# Fitting a minibinder to an OmpA-like domain

A tyrosine in one of the target's loops sat in the thick of this binding site. In the starting model it met the binder's proline-rich N-terminus, hydrogen-bonded to its backbone and also touched its third helix. The target was an OmpA-like domain-containing protein from Myxococcota, and the binder was a minibinder of 63 residues.

Target sequence: MFSRVIAPAPSLSTSSGPRRMLGRLRRTPMTTSLTARPRLRRRTLLGLLGALFSASACGASTPPVAEGEEPLEVELRGNRIVFNHQLQFGHDSAEILEPSFPVLNRICELLGEHEEIFRVQVQGHTSVDGEVQHNQELSAARAEAVAEYLRSQGVTQEVTFQGYGETYPICREETDACNEENRRVEFFVDSR

Starting binder: QPFPPPQEDVLDFAEALRRYRRSGGDAAAVGLTPEEYEQLVEEYQQYFNPPSLEYLERLLDKQ

Co-folded model of the target and the binder:
């Protein structure tokens, strides 16, 4: 049993940083506000495969690099973890695909090498294709799946996640190549 | 660098900017003084990689 503590609605006076001003622009009350936190119901599953990984150290082994690919590089630059192989997900899905795990395992190793890091935020993004609310939900689900994977691998830092949908594109052209750049997961860290 | 605000906050901001522009720069149309409007725009620009105002309007239209 896990408890999901819904944070109380913060008063505006407790807002820290830039969010205070944006909060003042909250929409006028709309009577059609759905009670729109779809709550994921707890499911009892018979197929509880040993999703219980041994809580061993992150990324104990490095899988071999595929032939013809550049070697995997993962490094900390400022407050960002930068890497040269995109994470892959199933189509319209939060399922992390096999080629992603070498990248994630190296990120785990990097987090273990940096004791000054106390928090990592996983940020999900989409291209501009599709419906805005769906993209928001998809990016959040993908970021959550990655965060859960890091926790399962024994990352000691606080791991948080946020979906941004199509709000923050890094490439703003209307091309397939640009859409691929925007379909990404980013990792930001806080250090002491 | 603060983390960027969630999408709903950005969309609320976009709607306020659009109302302000459609009023011909009348801050009263959005319940703000001109100084408050200017401060709001400055605060938005402090986030990491903020989208352009033009992009925000397109995002709002897709809603």
């Amino acid at each position: 049993m896990f408890s999901r503590v819904i944070a109380p609605a913060p008063s505006l006076s407790t807002s820290s940083g830039p969010r205070r001003m944006l909060g003042r622009l909250r929409r006028t009350p709309m009577t059609t506000s759905l009670t729109a936190r779809p709550r994921l119901r707890r499911r009892t599953l018979l197929g509880l495969l040993g999703a219980l990984f041994s809580a061993s150290a992150c990324g104990a082994s490095t899988p071999p690099v595929a032939e013809g690919e550049e070697p995997l590089e993962v490094e900390l630059r400022g407050n960002r973890i930068v890497f040269n192989h995109q994470l892959q997900f199933g189509h319209d899905s939060a399922e992390i695909l096999e080629p992603s795990f070498p990248v994630l395992n190296r990120i785990c190793e990097l987090l273990g090498e940096h004791e000054e890091i106390f928090r990592v935020q996983v940020q999900g993004h989409t291209s501009v294709d599709g419906e805005v609310q769906h993209n928001q939900e998809l990016s959040a689900a993908r970021a959550e799946a990655v965060a859960e994977y890091l926790r399962s691998q024994g990352v000691t830092q606080e791991v948080t996640f946020q979906g941004y949908g199509e709000t923050y594109p890094i490439c703003r052209e209307e091309t397939d190549a640009c859409n691929e750049e925007n379909r990404r997961v980013e990792f930001f860290v806080d250090s002491r | 660098q603060p983390f960027p605000p969630p999408q709903e906050d950005v969309l609320d901001f976009a709607e306020a900017l659009r109302r302000y522009r459609r009023s011909g720069g009348d801050a009263a149309a959005v319940g703000l003084t001109p100084e408050e409007y200017e401060q709001l725009v400055e605060e938005y620009q402090q986030y990491f990689n903020p989208p352009s105002l033009e992009y925000l309007e397109r995002l709002l239209d897709k809603q």

That tyrosine was Tyr168, and its loop also held Tyr164, Glu166 and Thr167. Elsewhere, the binder's first two helices lay against the target's Met21, Leu22 and Leu25.

Every structure and outcome here was computed, so the rankings reflect predictions rather than measured affinities. At each step, a script made substitutions in the best design so far, called the parent.

## 1. S52D

S52D was predicted to bind better than the starting design. Ser52, in the binder's third helix, had only grazed the target's Arg172. Asp52 settled against that arginine and formed a salt bridge, pairing its negative carboxylate with the positive guanidinium group.

The binder also shifted, bringing its Tyr55 against Arg172 while its Asp9 lost a salt bridge to the target's Arg26. The new charge pair was the likeliest source of the gain, and this design became the parent.

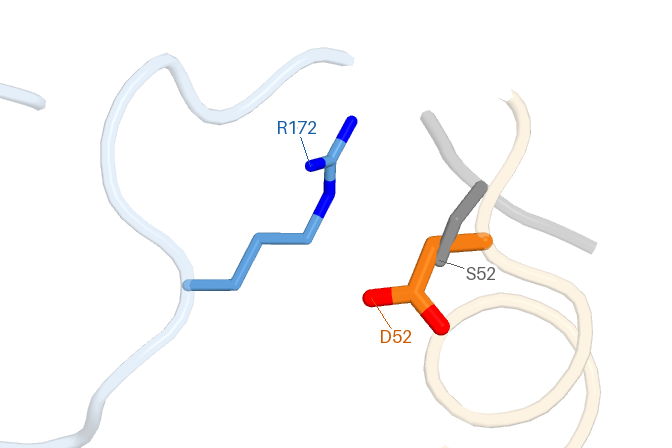
S52D beside the target's Arg172, with the old binder overlaid on the new pose, the old side chain in gray, the new one in orange and target residues in blue. Only one of the repeated predictions is pictured each time, with dashes for its possible hydrogen bonds; the discussion ignores those that don't recur across predictions.

## 2. P4F and Q39F

With P4F and Q39F, the ranking hardly moved. In the binder's N-terminal loop, Phe4 kept the proline's backbone hydrogen bond to the target's Tyr164 and its contacts with Tyr164 and Tyr168, and also reached Phe188. In the second helix, Gln39 had brushed the target's Phe2, whereas Phe39 found no lasting partner. The extra aromatic surface brought no net benefit, and the parent stayed.

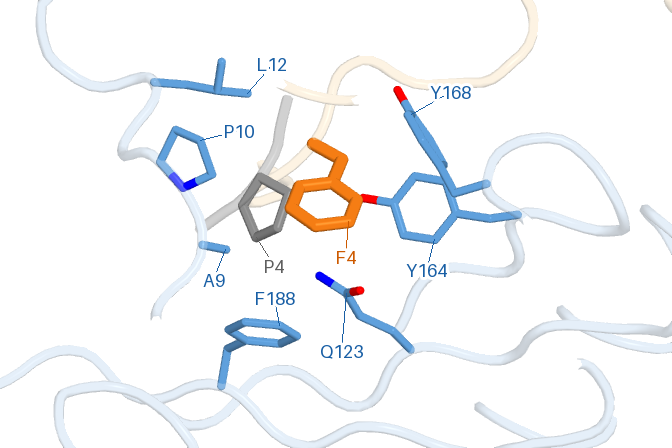
P4F among target residues including Gln123, Tyr164, Tyr168 and Phe188.

## 3. Q7Y and A16M

The design carrying Q7Y and A16M ranked lower and was dropped. Gln7, in the binder's first helix, had rested against the target's Gln136 and Thr167 and hydrogen-bonded to the threonine. Tyr7 kept both neighbors and added Val132, but its hydrogen bond went to Gln133 instead. Ala16 had skimmed the target's Leu25, while the longer Met16 met Pro18.

Losing the bond to Thr167 may have hurt, although the methionine could also have been responsible.

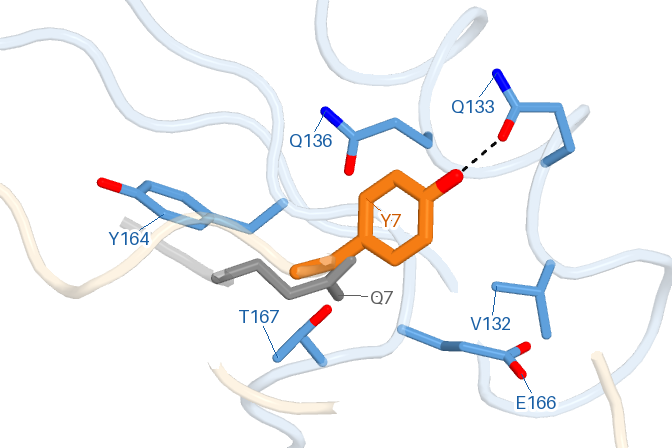
Q7Y with the target's Val132, Gln133, Gln136 and Thr167.

## 4. Q7Y and Q39W

Paired with Q39W, Q7Y gave a design expected to be a much weaker binder than the parent. Tyr7 again lay against the target's Val132, Gln136 and Thr167, this time with no hydrogen bond to replace the glutamine's. Trp39 exchanged a glancing contact with Phe2 for one with Met21.

Two setbacks sharing Tyr7 suggested that a bulky ring suited this spot less well than a flexible amide, though it was never tested alone. Neither substitution was kept.

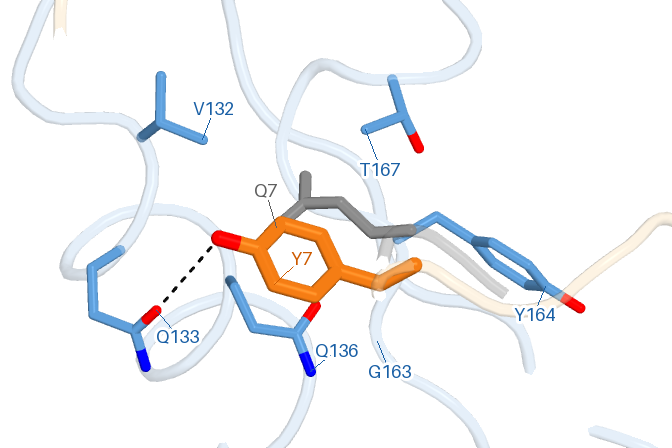
Q7Y near the target's Val132, Gln136 and Thr167, with the old binder overlaid on the new pose.

## 5. D12V

D12V left predicted binding about where it was. Asp12, in the first helix, had touched the target's Met21 and Arg24. Valine moved over to Leu25, a natural partner for a small hydrophobic side chain, while some contacts came and went elsewhere. The acid at position 12 appeared dispensable, but the parent was retained.

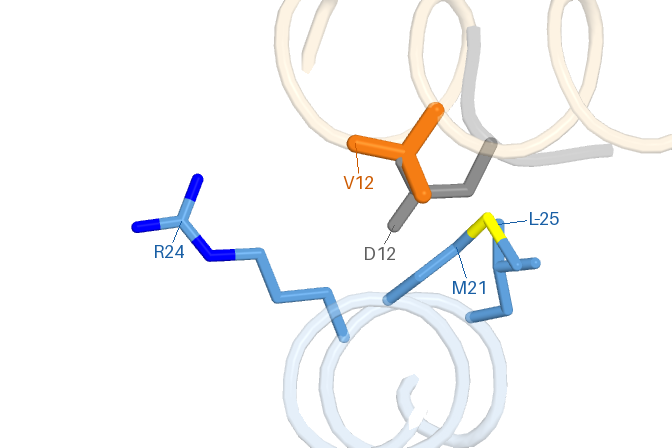
D12V with the target's Met21, Arg24 and Leu25.

## 6. Y37F and P51D

Y37F and P51D together ranked higher, and both were carried forward. Position 37, in the second helix, stayed clear of the target with either ring. Pro51 had also lacked a regular partner, and Asp51 came only lightly into contact with the target's Arg172.

A second acid near that arginine may have helped electrostatically, but neither substitution was isolated. The binder's Gln1 also gained backbone hydrogen bonds to the target's Gln121 and Asp190. Those had appeared in step 3 too, so they did not guarantee an improvement.

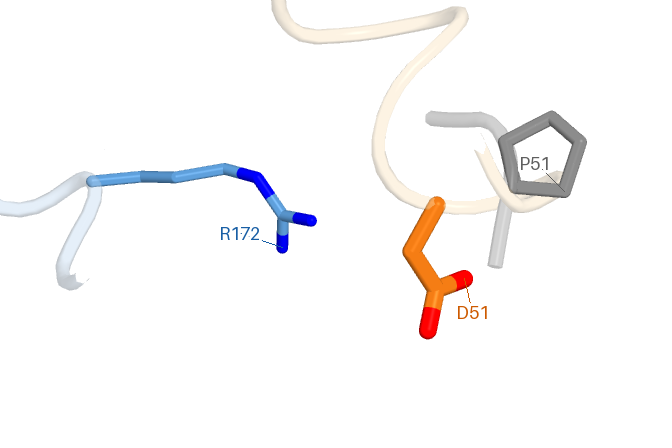
P51D and the target's Arg172, with the old binder overlaid on the new pose.

## 7. E42R and D52I

The combination of E42R and D52I was predicted to bind worse. Position 42, in the second helix, made no persistent contact before or after. Isoleucine at 52, however, could not form the aspartate's salt bridge and lost touch with the target's Arg172 altogether.

This agreed with step 1 in pointing to the value of an acid there, although the charge reversal at 42 may have contributed. The parent kept Glu42 and Asp52.

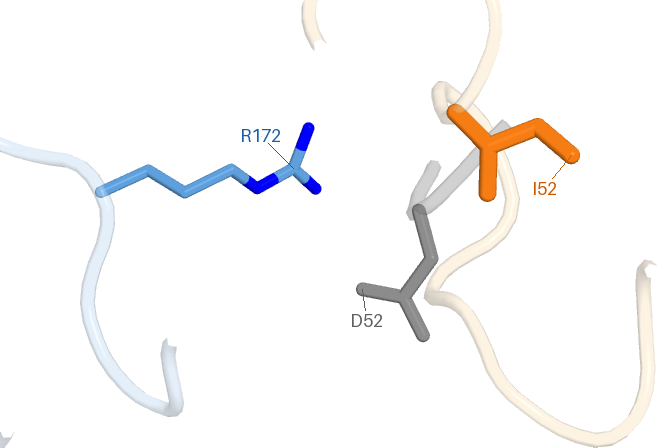
D52I beside the target's Arg172.

## 8. D9N and N49R

D9N with N49R ranked level with the parent and was not adopted. In the first helix, Asp9 had been brushing the target's Leu22, and Asn9 brushed Arg24 instead. Arg49, in the loop before the third helix, just reached the target's Phe2, which Asn49 had not. Both positions lay at the fringe of the interface, which may explain their tolerance.

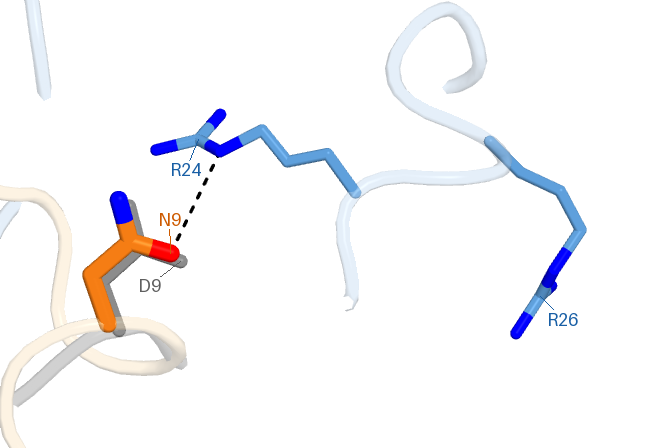
D9N near the target's Arg24 and Arg26.

## 9. E8D and E36S

No clear change in predicted binding followed E8D and E36S. One shortened an acid in the first helix, and the other removed an acid from the second. Neither position engaged the target consistently before or after, so there was little to lose or gain. The parent stood.

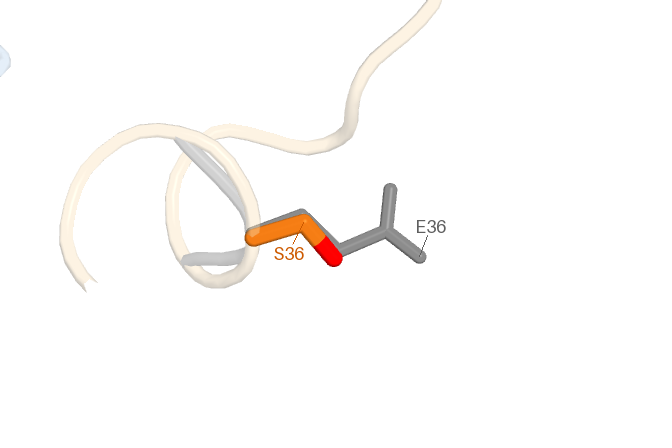
E36S, with the old binder overlaid on the new pose and no target residue close enough to draw.

## 10. Q7R and E36K

Q7R and E36K ranked far lower and were discarded. The binder adopted a different pose, in which Arg7 touched the target's Val132 but gave up Gln7's contact with Gln136 and hydrogen bond to Thr167. Lys36, like the glutamate before it, had no stable partner.

Once more, replacing Gln7 coincided with a setback. The pair also added positive charge against a site rich in arginine, so repulsion was another possible cause.

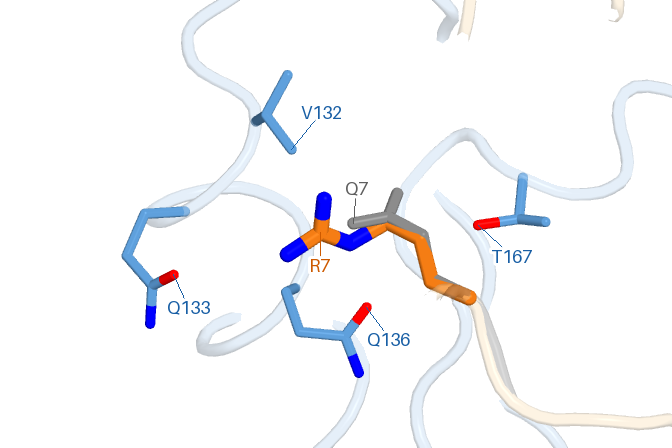
Q7R with the target's Val132, Gln133, Gln136 and Thr167, the old binder overlaid on the new pose.

## 11. Y55F and K62H

A much weaker binder was expected from Y55F and K62H, both in the third helix. Phe55 stayed against the target's Pro169 and Arg172 and traded Val128 for Thr167, but without a hydroxyl it lost the hydrogen bond to the Glu166 backbone.

Lys62 had formed a salt bridge with Glu166 and hydrogen-bonded to the backbone of Val128. Histidine, shorter and mostly neutral, made a hydrogen bond to Glu166 and a backbone-to-backbone one with Val132. Both substitutions thus disturbed the hold on Glu166, a plausible reason for the drop, and neither was kept.

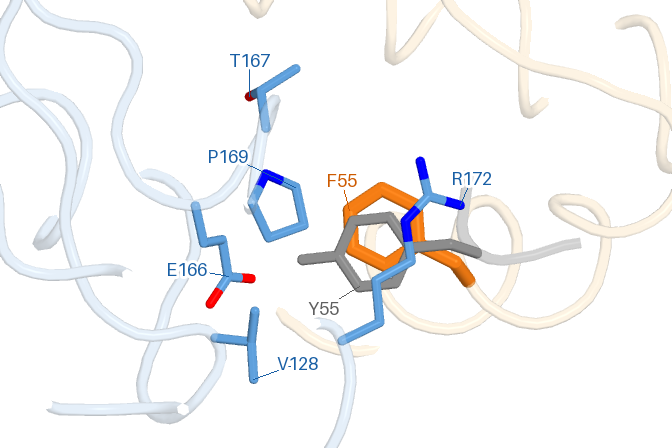
Y55F among the target's Val128, Glu166, Thr167, Pro169 and Arg172.

## 12. V10I and Q45S

V10I plus Q45S was predicted to bind far worse, leaving the parent in place. In the first helix, Ile10 preserved valine's contact with the target's Thr167 and added Tyr164. Position 45, in the second helix, was not engaged in either model.

These local contacts did not explain so large a fall. The bigger side chain may have nudged the N-terminus, since the binder's Gln1 lost its bonds to Gln121 and Asp190. Serine is also less favorable in a helix than glutamine.

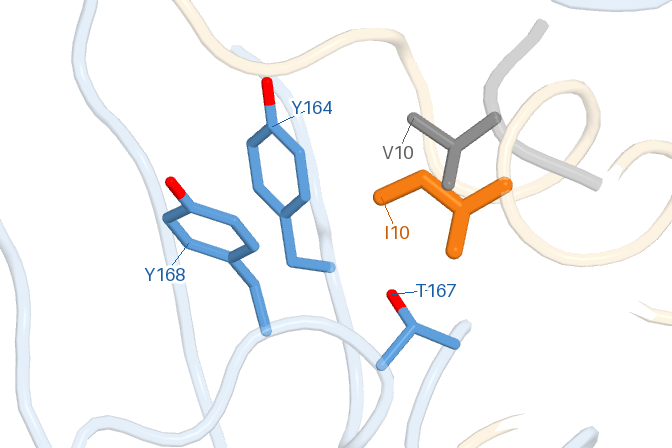
V10I with the target's Tyr164, Thr167 and Tyr168.

## 13. E8D and L59Y

The E8D and L59Y variant ranked far below the parent and was set aside. Leu59, in the third helix, had nestled against the target's Val132 and Glu166, while Glu8 had no regular contact. The variant could not be placed reliably on the target, so its contacts were unknown. Because E8D had been tolerated in step 9, suspicion fell on the tyrosine, perhaps too large for leucine's space.

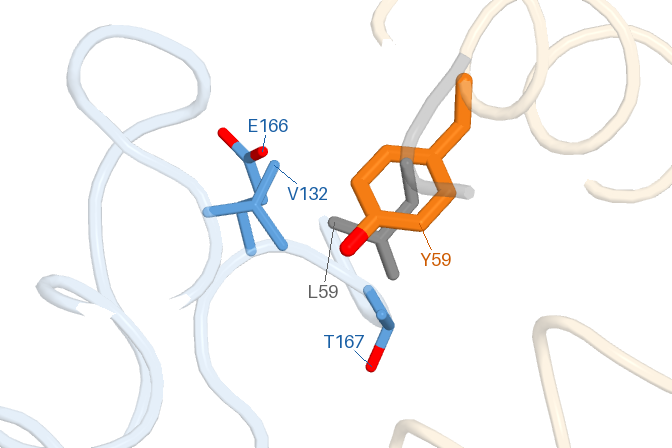
L59Y with the target's Val132, Glu166 and Thr167.

## 14. D12A and Y44A

D12A and Y44A produced a design expected to be a stronger binder, and it became the parent. Asp12 had by now been lying against the target's Leu22 and Leu25, an awkward setting for a charge. Ala12 touched Leu25 and Arg27. In the second helix, Tyr44 had made no lasting contact, and Ala44 just grazed Leu22.

As the binder resettled, its Phe3 gained a backbone hydrogen bond to the target's Arg20, and its Pro5 met Arg20 and Leu22. Smaller side chains may have let this stretch of the target fit more closely. Valine at 12 had made no difference in an earlier parent, so removing the charge was probably not the whole explanation.

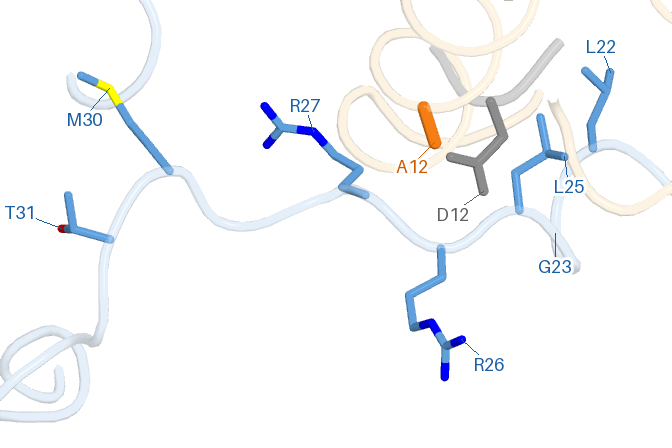
D12A among target residues including Leu22, Gly23, Leu25 and Arg27.

## 15. F13Y and E15M

F13Y and E15M, both in the first helix, ranked much lower and were rejected. Phe13 had rested on the target's Leu22, whereas Tyr13 lay against Leu25. Glu15 had lightly touched Arg27 and Thr28, and Met15 held neither. The binder's Ala12 also lost Arg27, and its Arg19 lost a hydrogen bond to Thr28.

A hydroxyl among leucines may have been unfavorable, as may the loss of an acid near an arginine. The pair could not distinguish these possibilities.

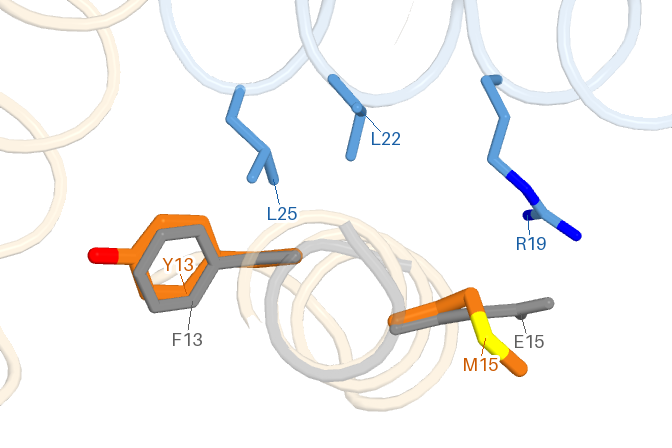
F13Y and E15M with the target's Arg19, Leu22 and Leu25, the old binder overlaid on the new pose.

## What this target wants from a binder

The best design came from step 14 and carried D12A, Y37F, Y44A, P51D and S52D. It ranked far higher than the start, and its interface was predicted with confidence.

Final binder: QPFPPPQEDVLAFAEALRRYRRSGGDAAAVGLTPEEFEQLVEEAQQYFNPDDLEYLERLLDKQ

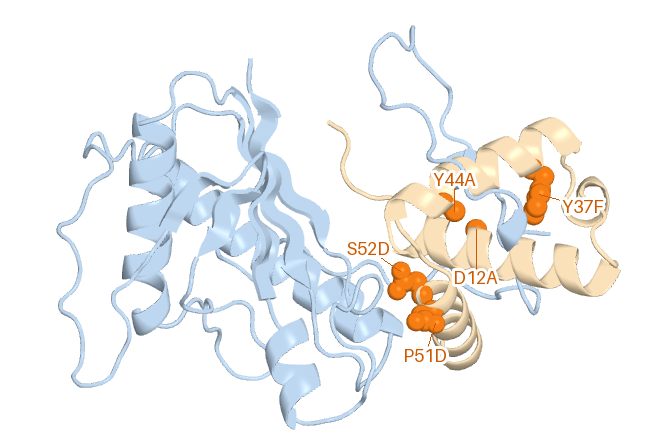
The final complex, with the target in pale blue, the binder in pale orange and the side chains that differ from the start as orange spheres.

The predictions favored an acid at binder position 52, facing the target's Arg172, the only gain traced to a single substitution. They also favored keeping Tyr55 and Lys62 for their polar bonds to the target's Glu166, with a leucine-sized residue at 59 against Val132. In the first helix, the preferred designs kept Gln7 and Val10 against Thr167.

The binder's N-terminal Phe3, Pro4 and Pro5 covered the surface around the target's Tyr164 and Tyr168, adding backbone hydrogen bonds. Its nonpolar Phe13, Ala16 and Leu40 lay along the patch formed by Met21, Leu22 and Leu25, where alanines at 12 and 44 were favored as a pair.

The models argued against tyrosine or arginine at 7, extra bulk at 10 or 59, a hydroxyl at 13, and giving up the polar bonds at 52, 55 and 62. Each warning came from paired substitutions, so each was less certain than the predicted preference for aspartate opposite Arg172.